Researcher: The target is a HicB family antitoxin from a type II toxin-antitoxin system of Campylobacter cuniculorum, possibly just one domain.

Target: MKKGQKYYTSLPYKMIVQKIEKSKYNEEEFVAFYKEYPKITGIGKSEVKAITELKKAFKEFIEQCLKNNVEIKEPILKEKKVKVMILMRQNTLKRIGEKVSNRSKFLDLAANYILDRGINLETD

Starting nanobody, numbered sequentially: QVQLQESGGGLVQAGGSLRLSCAVSGILFSFSVMYWYRQAPGKQRELVAIITSLGRTKYADSAKGRFTISRDNTKNTVYLQMDNLKPEDTAVYYCNALEGGYHYWGQGTQVTVSS

Computed backbone of the complex, before any changes:
């Protein structure tokens, strides 16, 4: 079955919404774009308006690609894993191990939870 | 690689008109947000106009009623039509594209309005 617009617009593309510094220069305070398609841009006075414009622009982009038989890249669902060494408190590792069997998976999920929500942690 | 090239600047008498152009490459122009900024000597760079990918426009108060931003997606070009020019419009005019949360700037084109 050929993939259509509904298929592509329902894929889990990573949306980034940022506040552009409010200033005397620009009252459109928010920008939204997809990580996989950062060249498609929505702006607005609120996060909702920026996201709405992004979704409309992306829908038009998908329609153009389908009409012209241009390939549409899909979000990467499987990511490359890299071995790294980190220092962590022994008790923290123990507490993790008591809850889960795969400590690396737990740490990756926890880190992405923080990163996806833009939570700023003091690490110094 | 994003490239922006402004043109159409020059010397013009007060009350006259100029049309600035900005040719853009390295982006999906039809889906970008485009800006015109200007910077007069000794002043901070200021917004002049915005045009979104959906065609929504917005103007600084100093530009309203005199300047018109437009785009031609078939030529990957954004325009600034400037009418009823005044000496205080003298500045370097910059084209700007917003992509991935990052602003890309052209080199600018000089507009000089003599009285």
């Amino acid at each position: 079955m050929k993939k259509g617009q509904k298929y592509y617009t329902s894929l889990p593309y990573k949306m980034i919404v940022q506040k552009i510094e409010k200033s005397k220069y620009n009252e459109e305070e928010f920008v939204a774009f997809y990580k996989e398609y950062p060249k498609i841009t929505g702006i607005g006075k609120s996060e909702v308006k920026a996201i709405t414009e992004l979704k409309k622009a992306f829908k038009e982009f998908i329609e153009q690609c389908l009409k012209n038989n241009v390939e549409i890249k899909e979000p990467i669902l499987k990511e490359k894993k890299v071995k790294v060494m980190i220092l962590m408190r022994q008790n923290t590792l123990k507490r993790i191990g008591e809850k889960v069997s795969n400590r690396s998976k737990f740490l990756d999920l926890a880190a992405n939870y923080i990163l996806d929500r833009g939570i700023n942690l003091e690490t110094d | 690689q994003v490239q922006l090239q402004e043109s159409g600047g020059g010397l013009v008498q007060a009350g006259g008109s100029l049309r600035l152009s900005c040719a853009v490459s390295g982006i999906l122009f039809s889906f970008s947000v485009m800006y015109w900024y200007r910077q007069a000597p000794g002043k901070q760079r200021e917004l002049v106009a915005i045009i979104t990918s959906l065609g929504r426009t917005k103007y600084a108060d100093s530009a309203k009623g005199r300047f018109t931003i437009s785009r031609d997606n078939t030529k990957n070009t954004v325009y600034l039509q400037m009418d009823n020019l005044k000496p205080e419009d003298t500045a370097v005019y910059y084209c700007n594209a917003l992509e991935g949360g990052y602003h890309y700037w052209g080199q600018g084109t000089q507009v000089t309005v003599s009285s």

Where is the site?

Modeller: It spans a target strand around I43, neighbouring loops, and a helix running through E53 and F61. All structures and outcomes here are computed, with none checked by experiment.

Researcher: How would you classify predicted binding after L to M at position 28?

Modeller: Essentially unchanged. In the binder's CDR1, methionine meets target K39 and F61 as leucine does, so either greasy chain seems adequate. The starting design remains the reference, our best so far.

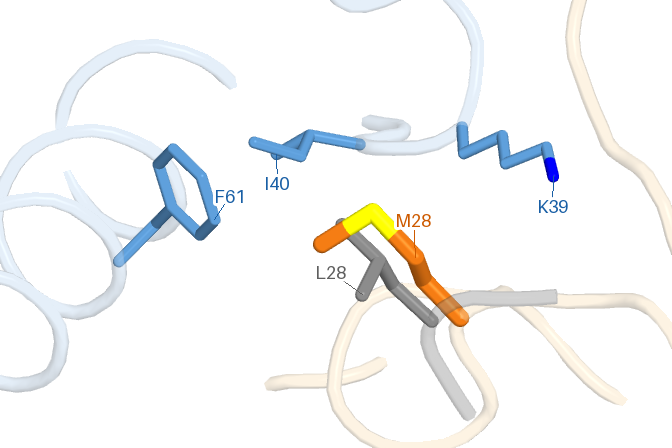
L to M at position 28 near target K39, I40 and F61, with the old side chain gray, the new orange and the target blue. These views use one predicted model apiece and draw its polar contacts as dashes; the description keeps to bonds found in a majority of the models.

Researcher: Briefly, F to L at position 31 with T to A at position 52?

Modeller: Predicted binding is badly impaired, with no reliable placement. In the reference, binder F31 nestles among target I40, A57, E60, F61 and Q64, while T52 in CDR2 touches target I43. Both replacements are smaller and may leave gaps.

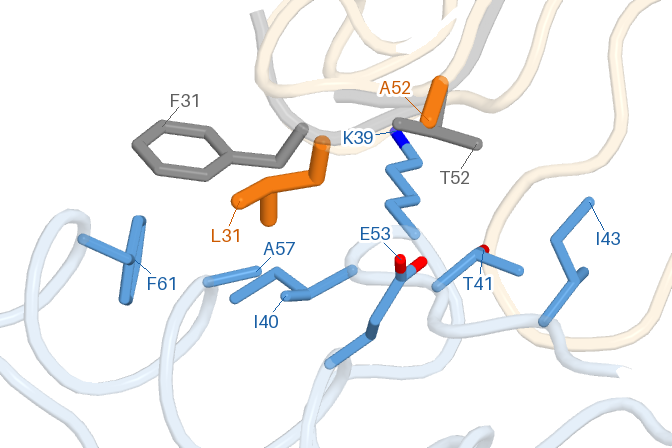
Edits F to L at 31 and T to A at 52, overlaid on the reference pose near target I40, I43 and F61.

Researcher: Does Y to D at position 35 outperform the reference?

Modeller: No, it is predicted to underperform. This CDR1 tyrosine only grazes target I20, N26 and I43, and aspartate keeps no consistent contact. A charge may suit this partly greasy spot poorly.

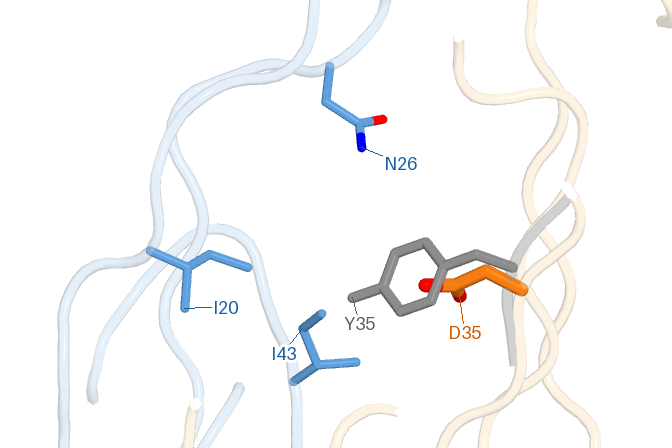
Y to D at 35 near target I20, N26 and I43.

Researcher: Is L to I at position 28 with L to G at position 98 bad news?

Modeller: Yes, predicted binding suffers greatly, and docking becomes uncertain. Binder L98 in CDR3 normally covers target V31 and T41. Glycine removes that cover, although the altered branching at 28 could also matter.

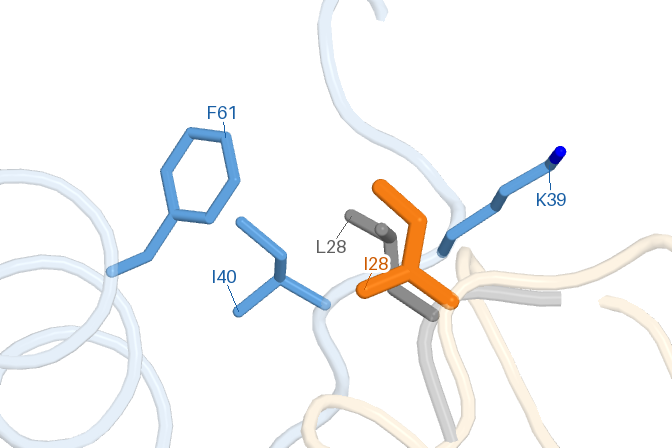
L to I at 28, overlaid on the reference pose near target K39, I40 and F61.

Researcher: How would you classify G to Y at position 100?

Modeller: Predicted binding is sharply decreased, without a dependable pose. The backbone of binder G100 hydrogen-bonds to that of target P38. Such a close approach may leave no room for a ring.

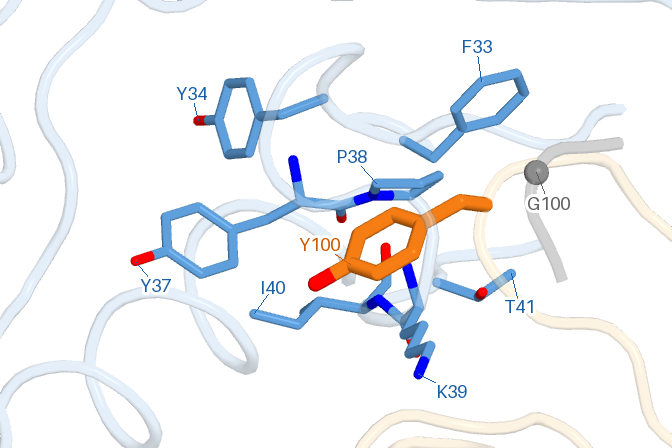
G to Y at 100, overlaid on the reference pose near target F33, P38 and T41.

Researcher: Briefly, L to F at position 54 with R to F at position 56?

Modeller: They severely impair predicted binding, leaving the complex uncertain. In the reference CDR2, L54 lies against target E53 and K56. Binder R56 forms salt bridges with target E28 and E53 and hydrogen-bonds to the I43 backbone, none of which a phenyl ring can do.

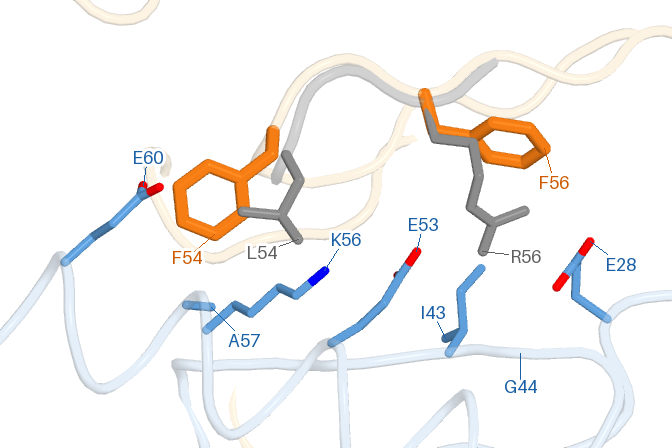
Edits L to F at 54 and R to F at 56, overlaid on the reference pose near target E28, E53 and K56.

Researcher: Does L to G at position 28 with L to M at position 54 beat the reference?

Modeller: No, it is predicted to fall far short, with no convincing pose. Glycine gives up the side chain against target K39 and F61, but methionine beside the helix may share the blame.

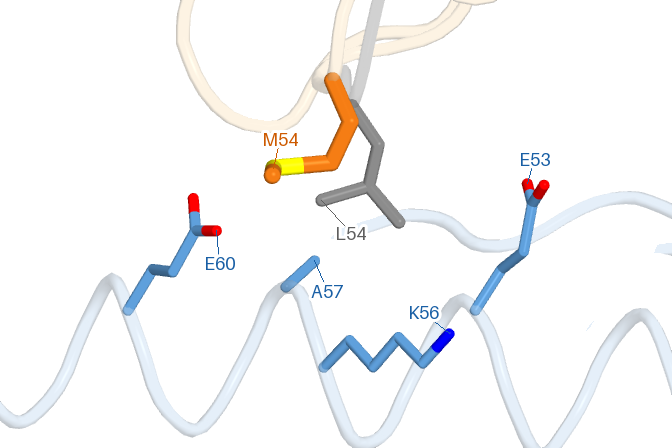
L to M at 54, overlaid on the reference pose near target E53, K56 and A57.

Researcher: Is L to I at position 54 with G to I at position 100 bad news?

Modeller: Yes, predicted binding suffers heavily, and placement is unreliable. Crowding near target P38 would fit the tyrosine result, though the edit at 54 is not separately tested.

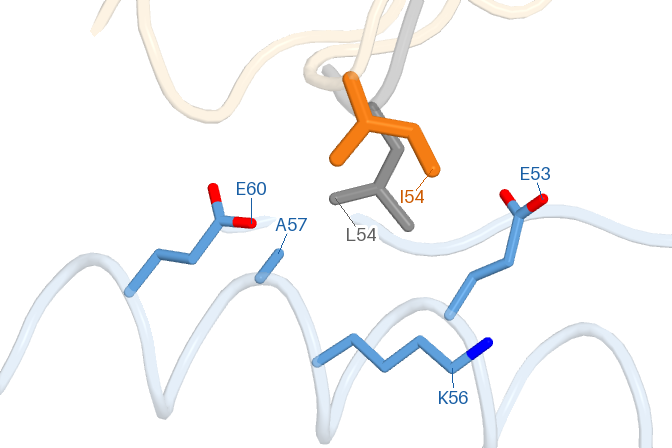
L to I at 54, overlaid on the reference pose near target E53, K56 and A57.

Researcher: How would you classify R to M at position 56 alone?

Modeller: Predicted binding is greatly decreased, with no trustworthy pose. Methionine is long but cannot pair with target E28 and E53, suggesting that arginine's charged, hydrogen-bonding tip is what matters.

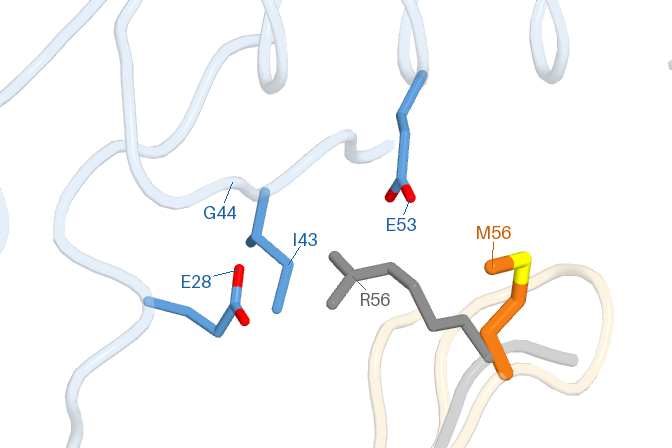
R to M at 56, overlaid on the reference pose near target E28, I43 and E53.

Researcher: Briefly, L to V at position 54 with E to V at position 99?

Modeller: They improve predicted binding, making this the reference. Binder V54 keeps target E53 and K56 and adds A57, while V99 in CDR3 still touches K39. Binder S53 gains a hydrogen bond to the target T41 backbone, though binder L28 loses target F61 and binder L47 loses N26. Shorter valine may seat CDR2 more closely, but neither edit is isolated.

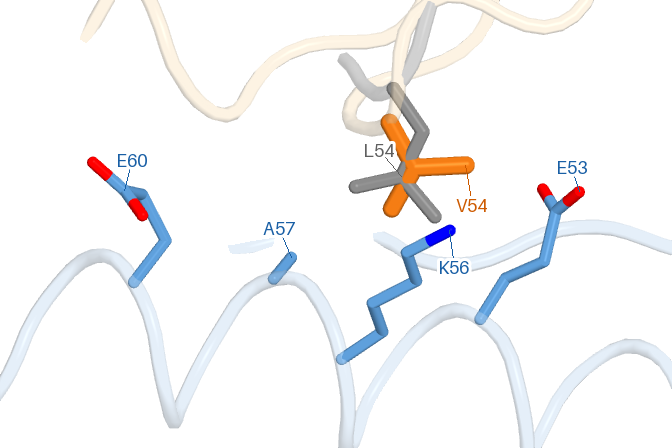
L to V at 54 near target E53, K56 and A57.

Researcher: Does V to A at position 54 with R to S at position 56 outperform it?

Modeller: No, it is predicted to do far worse. Neither short side chain holds onto the target, so the salt bridges go, as do hydrogen bonds from binder T52 and S53. New CDR1 contacts with target K39, I40 and F61 apparently cannot compensate.

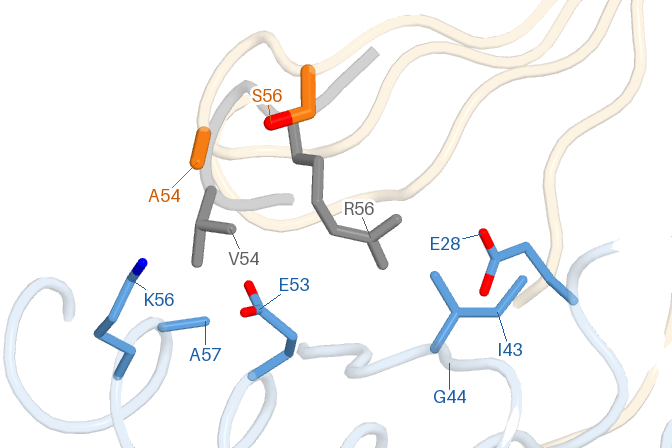
Edits V to A at 54 and R to S at 56 near target E28, E53 and A57.

Researcher: Is R to T at position 56 with Y to T at position 102 bad news?

Modeller: Yes, predicted binding suffers badly, and the pose is uncertain. Binder Y102 has no lasting target contact to lose, so the missing arginine is the likelier cause.

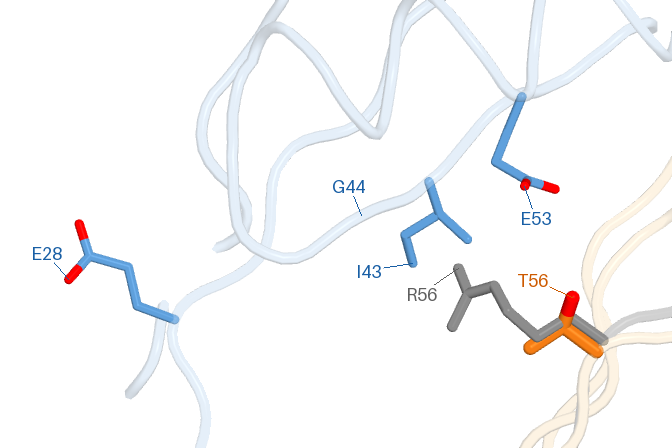
R to T at 56 near target E28, I43 and E53.

Researcher: How would you classify F to Y at position 31 with T to R at position 52?

Modeller: Predicted binding is steeply decreased, without reliable docking. Tyrosine adds a hydroxyl to a largely nonpolar pocket. Bulky arginine replaces a threonine that touches target I43 and hydrogen-bonds to E53. Either could disrupt the fit.

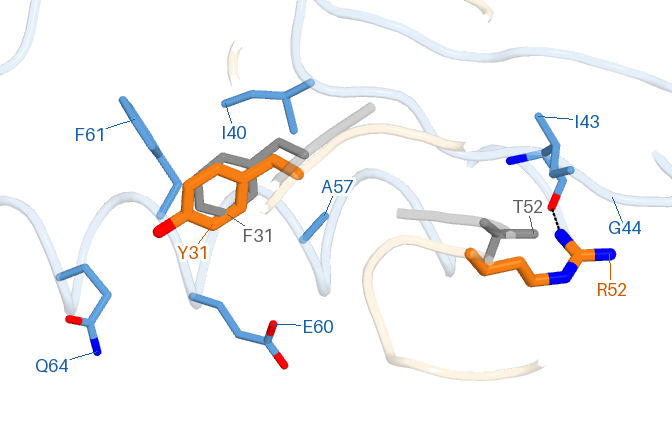
Edits F to Y at 31 and T to R at 52 near target I40, I43 and F61.

Researcher: Briefly, F to L at position 31 with S to Y at position 53?

Modeller: They strongly impair predicted binding, and no credible pose emerges. Leucine may underfill the pocket, while tyrosine is probably too large to reproduce serine's bond to the target T41 backbone.

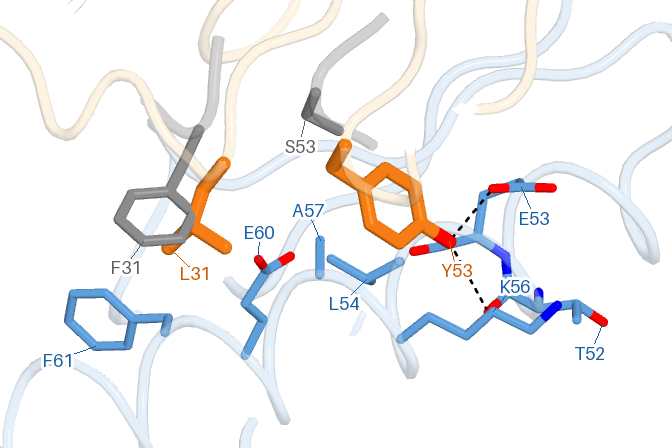
Edits F to L at 31 and S to Y at 53 near target E53, A57 and F61.

Researcher: Does V to E at position 99 with G to P at position 101 beat the reference?

Modeller: Yes, it is predicted to outperform it and becomes the reference. Restored E99 still touches target K39. Binder G101 only brushes target Q18, V31 and F33, whereas proline rests against F33. It may also stiffen CDR3, though its contribution is not isolated.

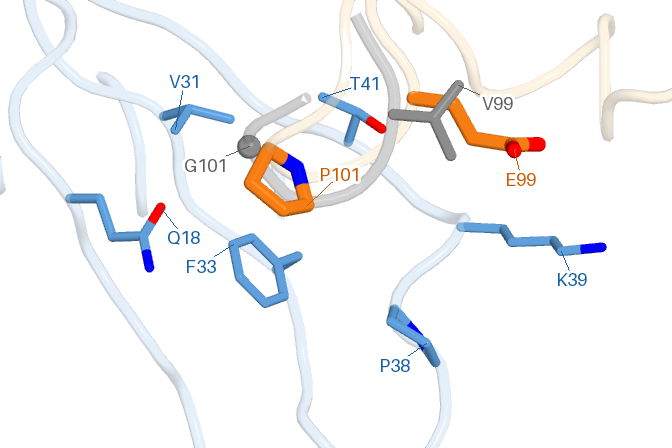
Edits V to E at 99 and G to P at 101 near target F33 and K39.

Researcher: Is H to N at position 103 bad news?

Modeller: No, predicted binding rises, and the edit stays. This CDR3 histidine makes no persistent contact and asparagine only skims target K22, so contacts hardly explain the gain.

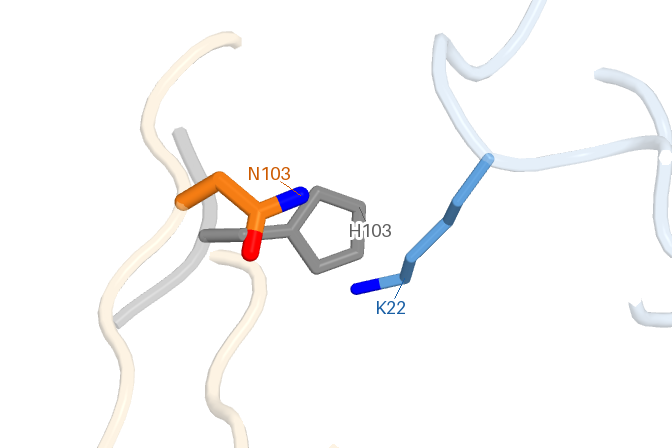
H to N at 103 near target K22.

Researcher: Which design is best overall?

Modeller: That last variant, carrying V54, P101 and N103. It has a confidently modelled interface and is predicted to bind far better than the start.

Final sequence: QVQLQESGGGLVQAGGSLRLSCAVSGILFSFSVMYWYRQAPGKQRELVAIITSVGRTKYADSAKGRFTISRDNTKNTVYLQMDNLKPEDTAVYYCNALEGPYNYWGQGTQVTVSS

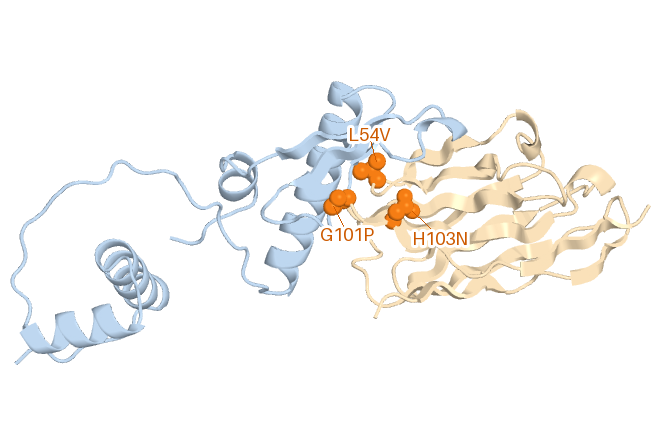
The final complex, with the target pale blue, the binder pale orange and side chains differing from the start as orange spheres.

Researcher: What does this target want from a binder?

Modeller: The predictions favor arginine at binder position 56 for target E28 and E53, and glycine at 100, close against the target backbone. They also favor phenylalanine at 31 in the pocket by target F61, leucine at 98 over V31 and T41, small hydroxyl side chains at 52 and 53, valine at 54 against the helix, and proline at 101 against F33, though that evidence comes from paired edits. Leucine or methionine serves at 28, and asparagine is preferred at 103. They argue against losing the charge at 56, adding bulk at 100, or putting aspartate at 35.